The target is an acyl-CoA thioesterase from an Actinomycetes bacterium.

Target sequence: MTHRLEIALRWADLDLMGHVNNVRMAEMVQEARVVFAMGLAGEAGIGPTAVGAEGFSQVIARVEIDYLRQVLLTDRLITFDTSVERVGTTSFTVIHVGRVPDGHDVVRARSVMVCIDPASGRSAPIPAEWRVALESRAEAS

Starting minibinder sequence: QSRLVRVFIGELEIDLEIVTEPRGRSVVANVEGEVILADGTRLRERLEFEYPNVSLDEGLSDAFPDALLRLVNIGYRAAQ

Computed backbone of the complex, before any changes:
């Protein structure tokens, strides 16, 4: 199963130098994270509306973004793929890679997500259904 | 302000276009969505969201997860 996000580039995404600006790139990474979360919920058998509702609440503990290559309007779109790098007890790490149609990586991001017990606000172990889905994605990469 | 996006989640393909415009102090996001099931069935949807006291960019950013959630649920329901 593949979770993929394709975003068409538009003039409003560009800075004055004619490149997609860093703020917009960071927003695209966030959008890739949303797509991944909805796909994960489906694989766990919970349904996307249950993300954050049934005791699986998650927060971003850390985001690292590497801007690898300038992106121009003539690149037309960026495609994001998300993979699982690591599954811990209460946290997991995902990698987002954005590519342009000519095959170049243009952005790479690492997100550390922490599962939160919504009642206590403290970190909590990854629920079993989510862990199975996350681990299957880590093994496939 | 507009955004054209294609999302692949599980066996669903979701094509969506989000167009934002101001309405007073609010931003309205109009969404044209198409959910494509594994068997090739295409479901077309029109959605509207209103976000008070935000910029056009904030409205566009808020509309993406809201629209995607609606369209994914439509796709899952139709596939069952």
């Amino acid at each position: 199963m593949t979770h993929r996000l394709e975003i068409a580039l538009r003039w409003a995404d560009l800075d004055l130098m004619g490149h997609v600006n860093n703020v917009r790139m960071a927003e695209m990474v966030q959008e890739a994270r949303v797509v991944f979360a909805m796909g994960l919920a489906g694989e766990a058998g919970i349904g996307p509306t249950a993300v954050g509702a049934e005791g699986f609440s998650q927060v971003i503990a850390r985001v690292e973004i590497d801007y690898l290559r300038q992106v121009l309007l003539t690149d037309r779109l960026i495609t994001f793929d998300t993979s699982v790098e690591r599954v811990g007890t209460t946290s997991f790490t995902v990698i987002h890679v954005g590519r342009v149609p000519d095959g170049h990586d243009v952005v790479r991001a690492r997100s550390v997500m922490v599962c939160i017990d919504p009642a206590s606000g403290r970190s909590a172990p990854i629920p079993a259904e989510w862990r199975v889905a996350l681990e299957s994605r880590a093994e496939a990469s | 302000q507009s955004r054209l996006v294609r999302v692949f989640i599980g066996e669903l393909e979701i094509d969506l276009e989000i167009v934002t415009e101001p309405r007073g102090r609010s931003v309205v996001a109009n969404v044209e969505g198409e959910v494509i099931l594994a068997d090739g069935t295409r479901l077309r949807e029109r959605l509207e969201f209103e976000y008070p006291n935000v910029s056009l960019d904030e409205g566009l950013s808020d509309a993406f997860p809201d629209a995607l959630l609606r369209l994914v649920n439509i796709g899952y329901r139709a596939a069952q």

All structures and binding changes here come from a model's assessment of each mutant's interface, so they are computed rather than measured.

Problem: What happens when the binder's first helix receives L69M and N73K?

Solution: The mutant ranks about level with the starting design, which remains the current lead. The binder's Leu69 rests against the target's Met38, Pro48 and Thr49, and methionine keeps Met38 and Thr49 but lets go of Pro48. Lys73 leans on target Thr49, which Asn73 only grazes. The modest loss and gain may offset each other, or neither may matter much.

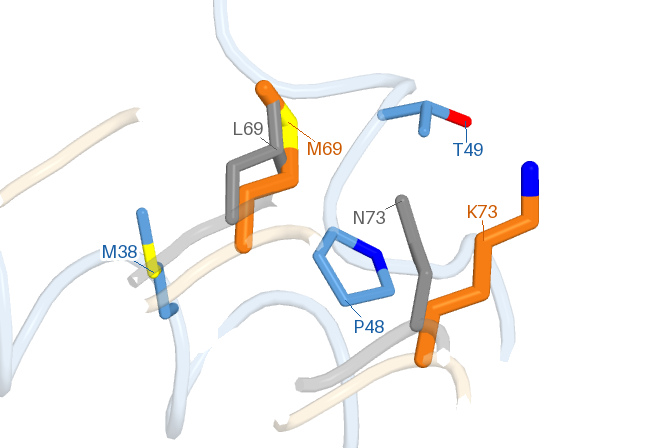
L69M and N73K near target Met38, Pro48 and Thr49, with old side chains in gray, new ones in orange and target residues in blue. Only one of the repeated predictions is pictured each time, with dashes for its possible hydrogen bonds; some don't hold up in repeat predictions, and the text doesn't count them.

Problem: How do V7S and I9L, in the binder's first strand, affect the interface?

Solution: The pair is computed to be strongly unfavorable. In the current lead, Val7 and Ile9 meet a helix of the target, both at Val35 and Ile9 also at Met38. The mutant cannot be placed reliably, so its contacts are unknown. Serine brings a hydroxyl to a nonpolar patch and leucine shifts the side chain's branch point; either could spoil the fit.

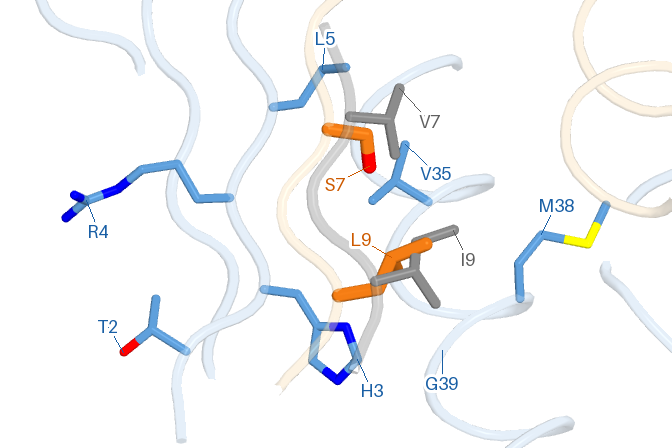
V7S and I9L with the target's Thr2 to Leu5, Val35, Met38 and Gly39.

Problem: What does L68Y do in the binder's helix?

Solution: It is predicted to weaken binding greatly. Tyr68 touches the same target residues as Leu68, Val35 and Met38, but other contacts shift. The binder's Ile9 leaves target Val35, and its Arg3 gives up a salt bridge with target Glu31, turning toward Ile7, Ala8 and Arg10. The bulkier ring probably crowds a space suited to leucine and disturbs the neighboring strand.

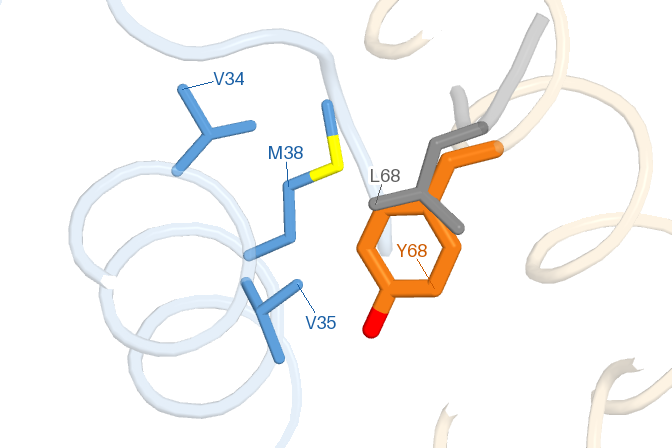
L68Y beside target Val34, Val35 and Met38.

Problem: How does a mutant with the helix substitutions F64L and Y76V compare with the current lead?

Solution: It ranks lower. The binder's Phe64 spans target Glu31, Val34 and Val35, whereas leucine reaches only Glu31. Val76 does not keep Tyr76's contact with target Pro48, and binder Leu69 also slips off Met38. Reduced nonpolar coverage is a plausible cause, though the cost cannot be divided between the substitutions.

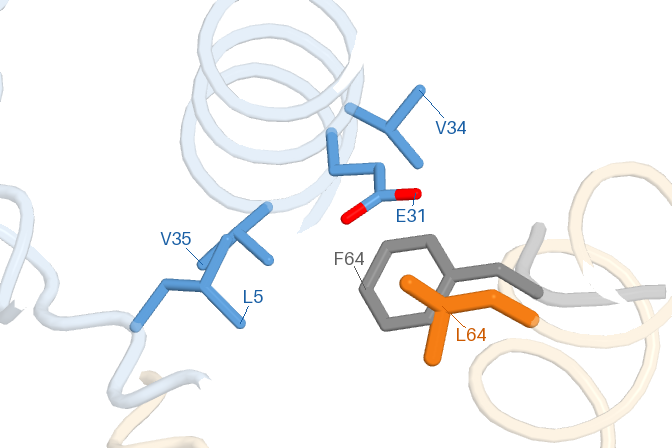
F64L among target Leu5, Glu31, Val34 and Val35.

Problem: What is the effect of Y76H by itself?

Solution: The modelled interaction is essentially unchanged. Histidine lies against target Pro48 as tyrosine does, suggesting that a smaller ring serves equally well. Elsewhere, binder Val5 meets target Ile7 and binder Glu17 forms a salt bridge with target Arg10, without a net benefit. The starting design stays in place.

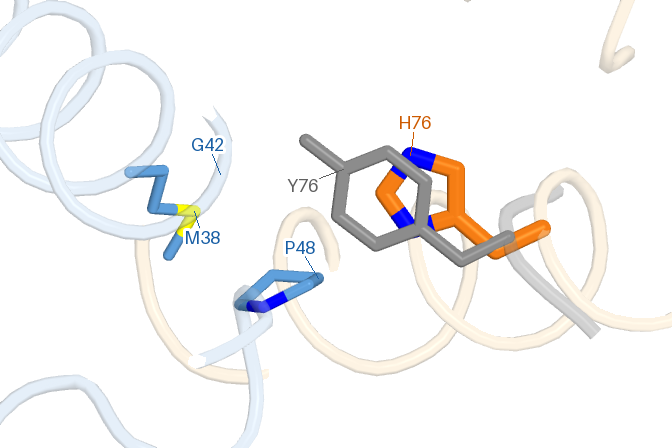
Y76H near target Met38, Gly42 and Pro48.

Problem: How does the binder's helix respond to L69R?

Solution: The mutant ranks higher and becomes the current lead. Arg69 preserves leucine's contact with target Met38 and trades Pro48 and Thr49 for Val51 and Gly52. Arginine's hydrocarbon stem can cover a nonpolar neighbor while its polar tip extends farther. No salt bridge appears, so the gain may come from that reach, which the earlier methionine does not show.

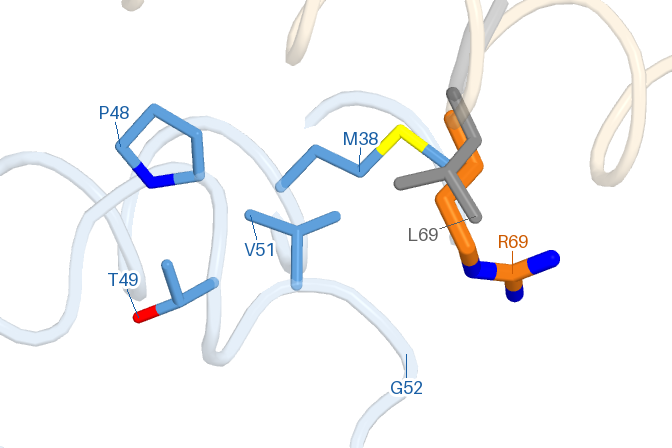
L69R with target Met38, Pro48, Thr49, Val51 and Gly52.

Problem: With Arg69 carried forward, what follows from R6W and I9R in the binder's strand?

Solution: The ranking falls steeply, and the model finds no dependable arrangement for the complex. In the current lead, Arg6 pairs with target Glu6 through both a backbone hydrogen bond and a salt bridge, while Ile9 touches target Val35. Tryptophan cannot supply the salt bridge, and arginine at position 9 brings charge to a nonpolar site. Either or both may be responsible.

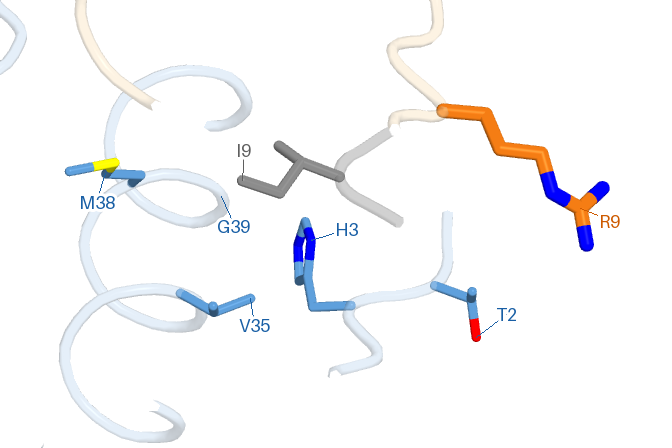
I9R, overlaid on the earlier design's pose, with target Thr2, His3, Val35, Met38 and Gly39.

Problem: Does F8M, in the same binder strand, alter the prediction?

Solution: The computed effect is neutral, and the substitution is not kept. Met8 retains Phe8's backbone hydrogen bond and side-chain contact with target Arg4 but no longer touches Glu6. Binder Asn73 also picks up target Thr49. The ring seems dispensable here, perhaps because strand pairing depends on the backbone.

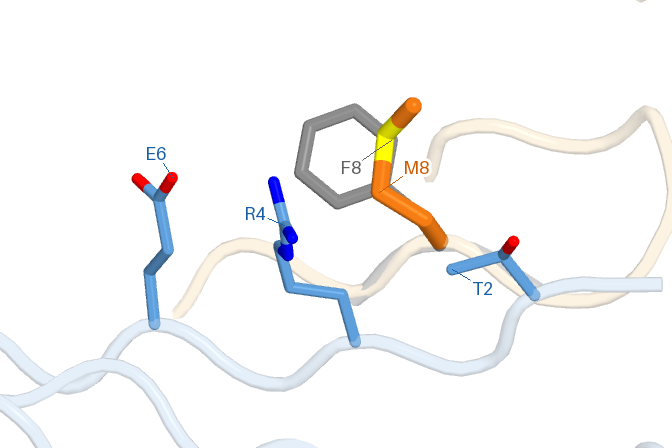
F8M beside target Thr2, Arg4 and Glu6.

Problem: What does the helix substitution N73W do to the binder?

Solution: Its ranking hardly moves, so the current lead stands. Asn73 only brushes target Pro48 and Val51, and tryptophan makes fuller contact with both. Together with the earlier lysine mutant, this suggests a tolerant position where added contact earns little.

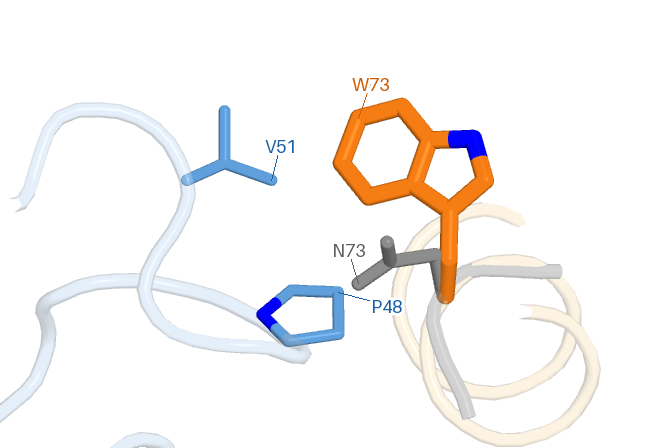
N73W next to target Pro48 and Val51.

Problem: What comes of combining D57T and L68P in the binder's helix?

Solution: The modelled interaction gets much weaker, with no trustworthy placement of the binder. In the current lead, Asp57 only skims target Glu27, while Leu68 sits against Val35 and Met38. Proline shortens that side chain and removes a backbone hydrogen-bond donor that a helix normally uses. It is the likelier culprit, although threonine's share is not isolated.

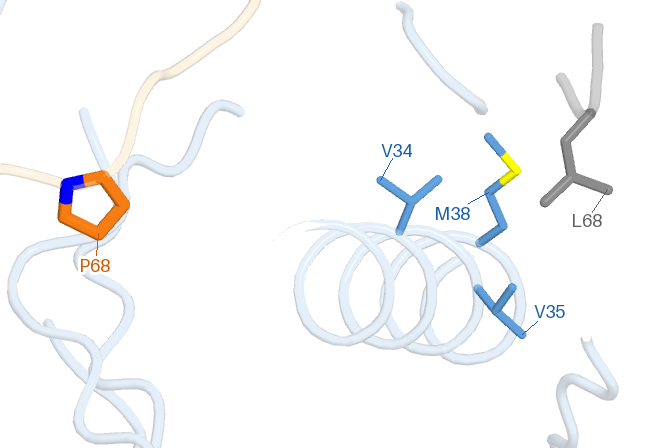
L68P, superimposed on the earlier design's pose, with target Val34, Val35 and Met38.

Problem: How do R3W and L4M, near the start of the binder's strand, fare?

Solution: They are computed to be unfavorable together. The current lead's Arg3 forms salt bridges with target Glu27 and Glu31, despite lying near the positive Arg24. Tryptophan replaces these with contacts to Ile7, Arg10 and Glu31. Met4 keeps the backbone hydrogen bond to target Ala8 but loses leucine's packing there. Binder Val5 also leaves target Leu5, and binder Ser61 loses its hydrogen bond to Glu27. Any of these losses could contribute.

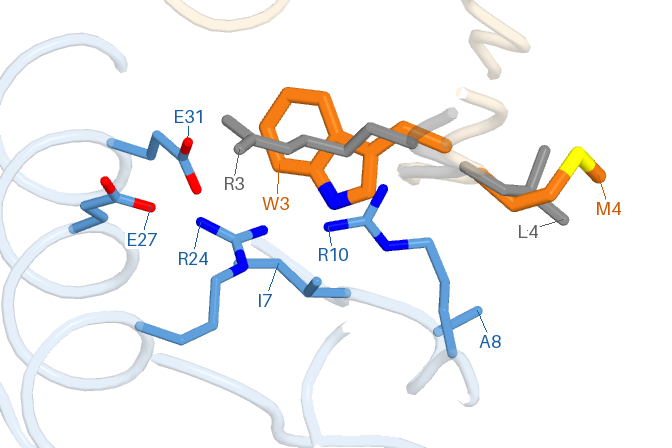
R3W and L4M with target Ile7, Ala8, Arg10, Arg24, Glu27 and Glu31.

Problem: What if the binder takes R6M in its strand and R69Y in its helix?

Solution: This mutant ranks far worse. Met6 maintains the backbone pairing and packing with target Glu6, but without a charge it loses the salt bridge. Tyr69 touches target Pro48 in place of Arg69's partners, Met38, Val51 and Gly52. Both arginines may be valuable, though their separate effects cannot be read from this pair.

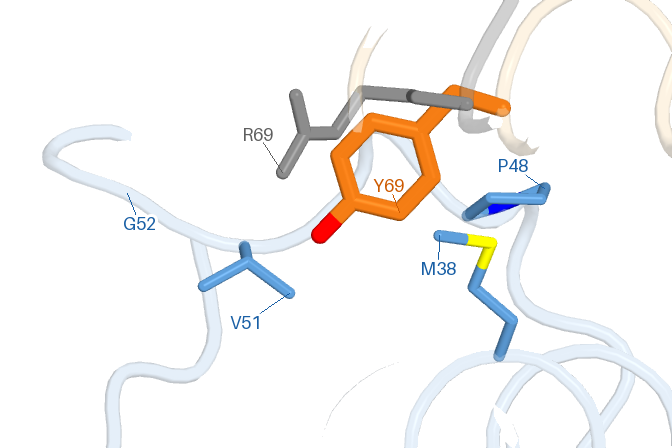
R69Y near target Met38, Pro48, Val51 and Gly52.

Problem: What is predicted for V5R in the binder's strand together with Y76R in its helix?

Solution: The pair is predicted to strengthen binding, and this mutant takes over as the current lead. Arg5 keeps valine's contacts with target Leu5 and Ile7 and adds a salt bridge to Glu31. Arg76 exchanges tyrosine's contacts with target Gly42 and Pro48 for a hydrogen bond to the Met38 backbone, while binder Arg69 now meets Pro48. Both new side chains plausibly help by reaching polar partners, but neither is tested alone.

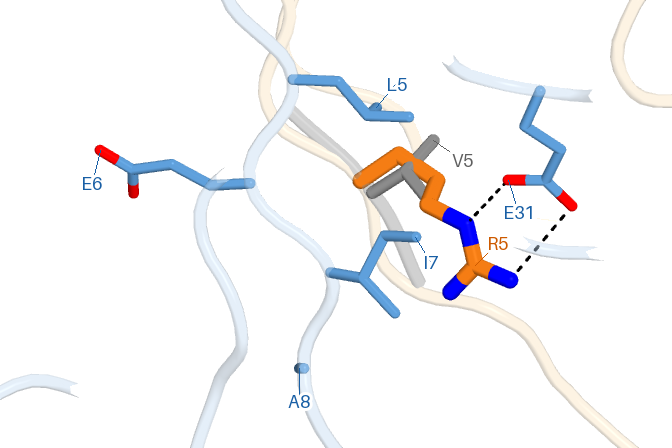
V5R with the target's Leu5 to Ala8 and Glu31.

Problem: On a binder carrying Arg5, Arg69 and Arg76, what do Q1D and P65R do?

Solution: The modelled interaction gets stronger, and both substitutions pass into the current lead. At the binder's looped tip, Asp1 makes a salt bridge with target Arg10, which glutamine scarcely reaches. Arg65 settles against target Val34, where proline has only glancing contact, and removing proline may also steady the helix.

The gain belongs to the pair and comes with rearrangement. Binder Arg3 moves against Arg10 and abandons its salt bridges to Glu27 and Glu31, while Arg5 lies closer against Glu31. Binder Ser2 loses its hydrogen bond to Arg10, and binder Asp57 sits near the like-charged Glu27.

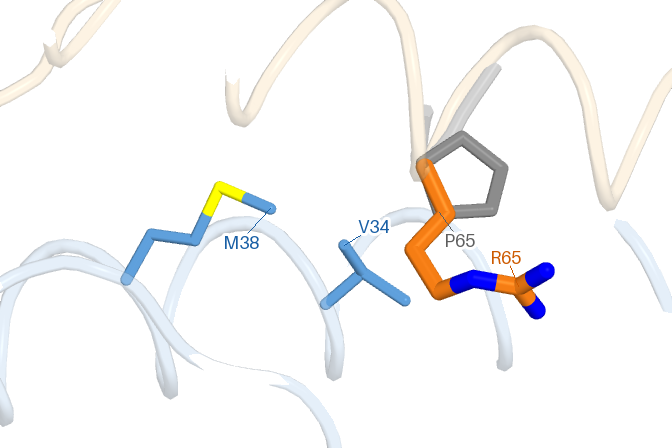
P65R beside target Val34 and Met38.

Problem: What is the result of D57L in the binder's helix?

Solution: The mutant ranks below the current lead and is dropped. Asp57 now forms a salt bridge with target Arg24, and leucine makes only faint contact with Arg24 and Glu27. Binder Ser2 regains its hydrogen bond to target Arg10, but that does not compensate. The attraction to Arg24 apparently outweighs any repulsion from Glu27.

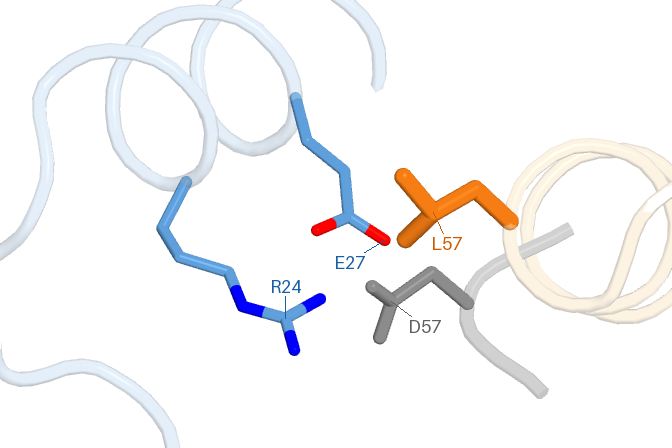
D57L near target Arg24 and Glu27.

Problem: How does the binder behave with R6P in its strand and R65E in its helix?

Solution: Predicted binding is far weaker, and the binder's position becomes too uncertain to assign contacts. Proline lacks both the charge and the backbone amide hydrogen that suit Arg6 to pairing with target Glu6. Glutamate reverses the charge of the residue lying on target Val34. Disrupted strand pairing is a reasonable explanation, but Glu65 may contribute too.

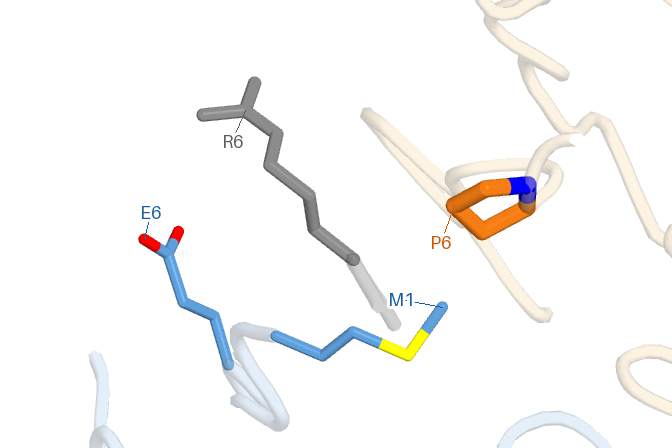
R6P, placed on the earlier design's pose, with target Met1 and Glu6.

The best design overall carries Q1D, V5R, P65R, L69R and Y76R. It ranks far higher than the starting design, and its interface is predicted with confidence.

Final sequence: DSRLRRVFIGELEIDLEIVTEPRGRSVVANVEGEVILADGTRLRERLEFEYPNVSLDEGLSDAFRDALRRLVNIGRRAAQ

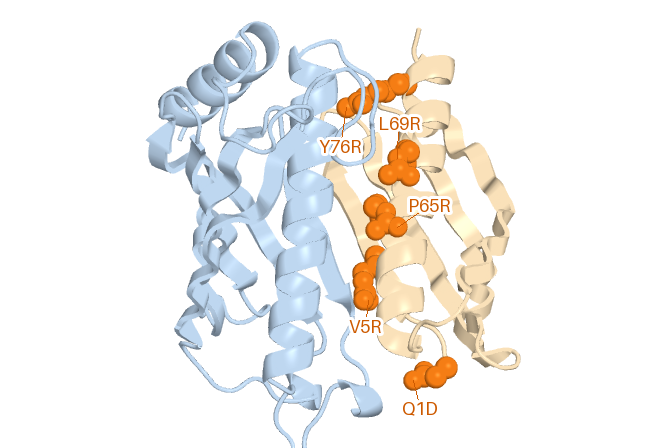
The whole final complex, with the target in pale blue, the binder in pale orange and side chains that differ from the start as orange spheres.

Against this target, the predictions favor a binder strand that pairs with the target's first strand: binder Leu4, Arg6 and Phe8 form backbone hydrogen bonds with Ala8, Glu6 and Arg4, and binder Gly10 extends the pairing to Thr2. They also favor nonpolar side chains over the target helix, with binder Val7, Ile9, Phe64 and Leu68 gathered around Val35 and Leu68 reaching Met38.

Around that core, the preferred design matches charges, setting binder Asp1 against target Arg10, Arg5 against Glu31, Arg6 against Glu6 and Asp57 against Arg24. Long arginines at binder positions 65, 69 and 76 reach target Val34, Met38 and Pro48. Of these choices, only Arg69 and Asp57 are supported by single substitutions. Binder positions 8 and 73 appear more forgiving.

The predictions disfavor a bulky tyrosine at binder position 68 and a leucine in place of Asp57. On the less direct evidence of paired substitutions, they also argue against replacing Arg6, putting polar or charged groups at 7 and 9, shrinking Phe64, or introducing proline into the pairing strand or the contacting helix.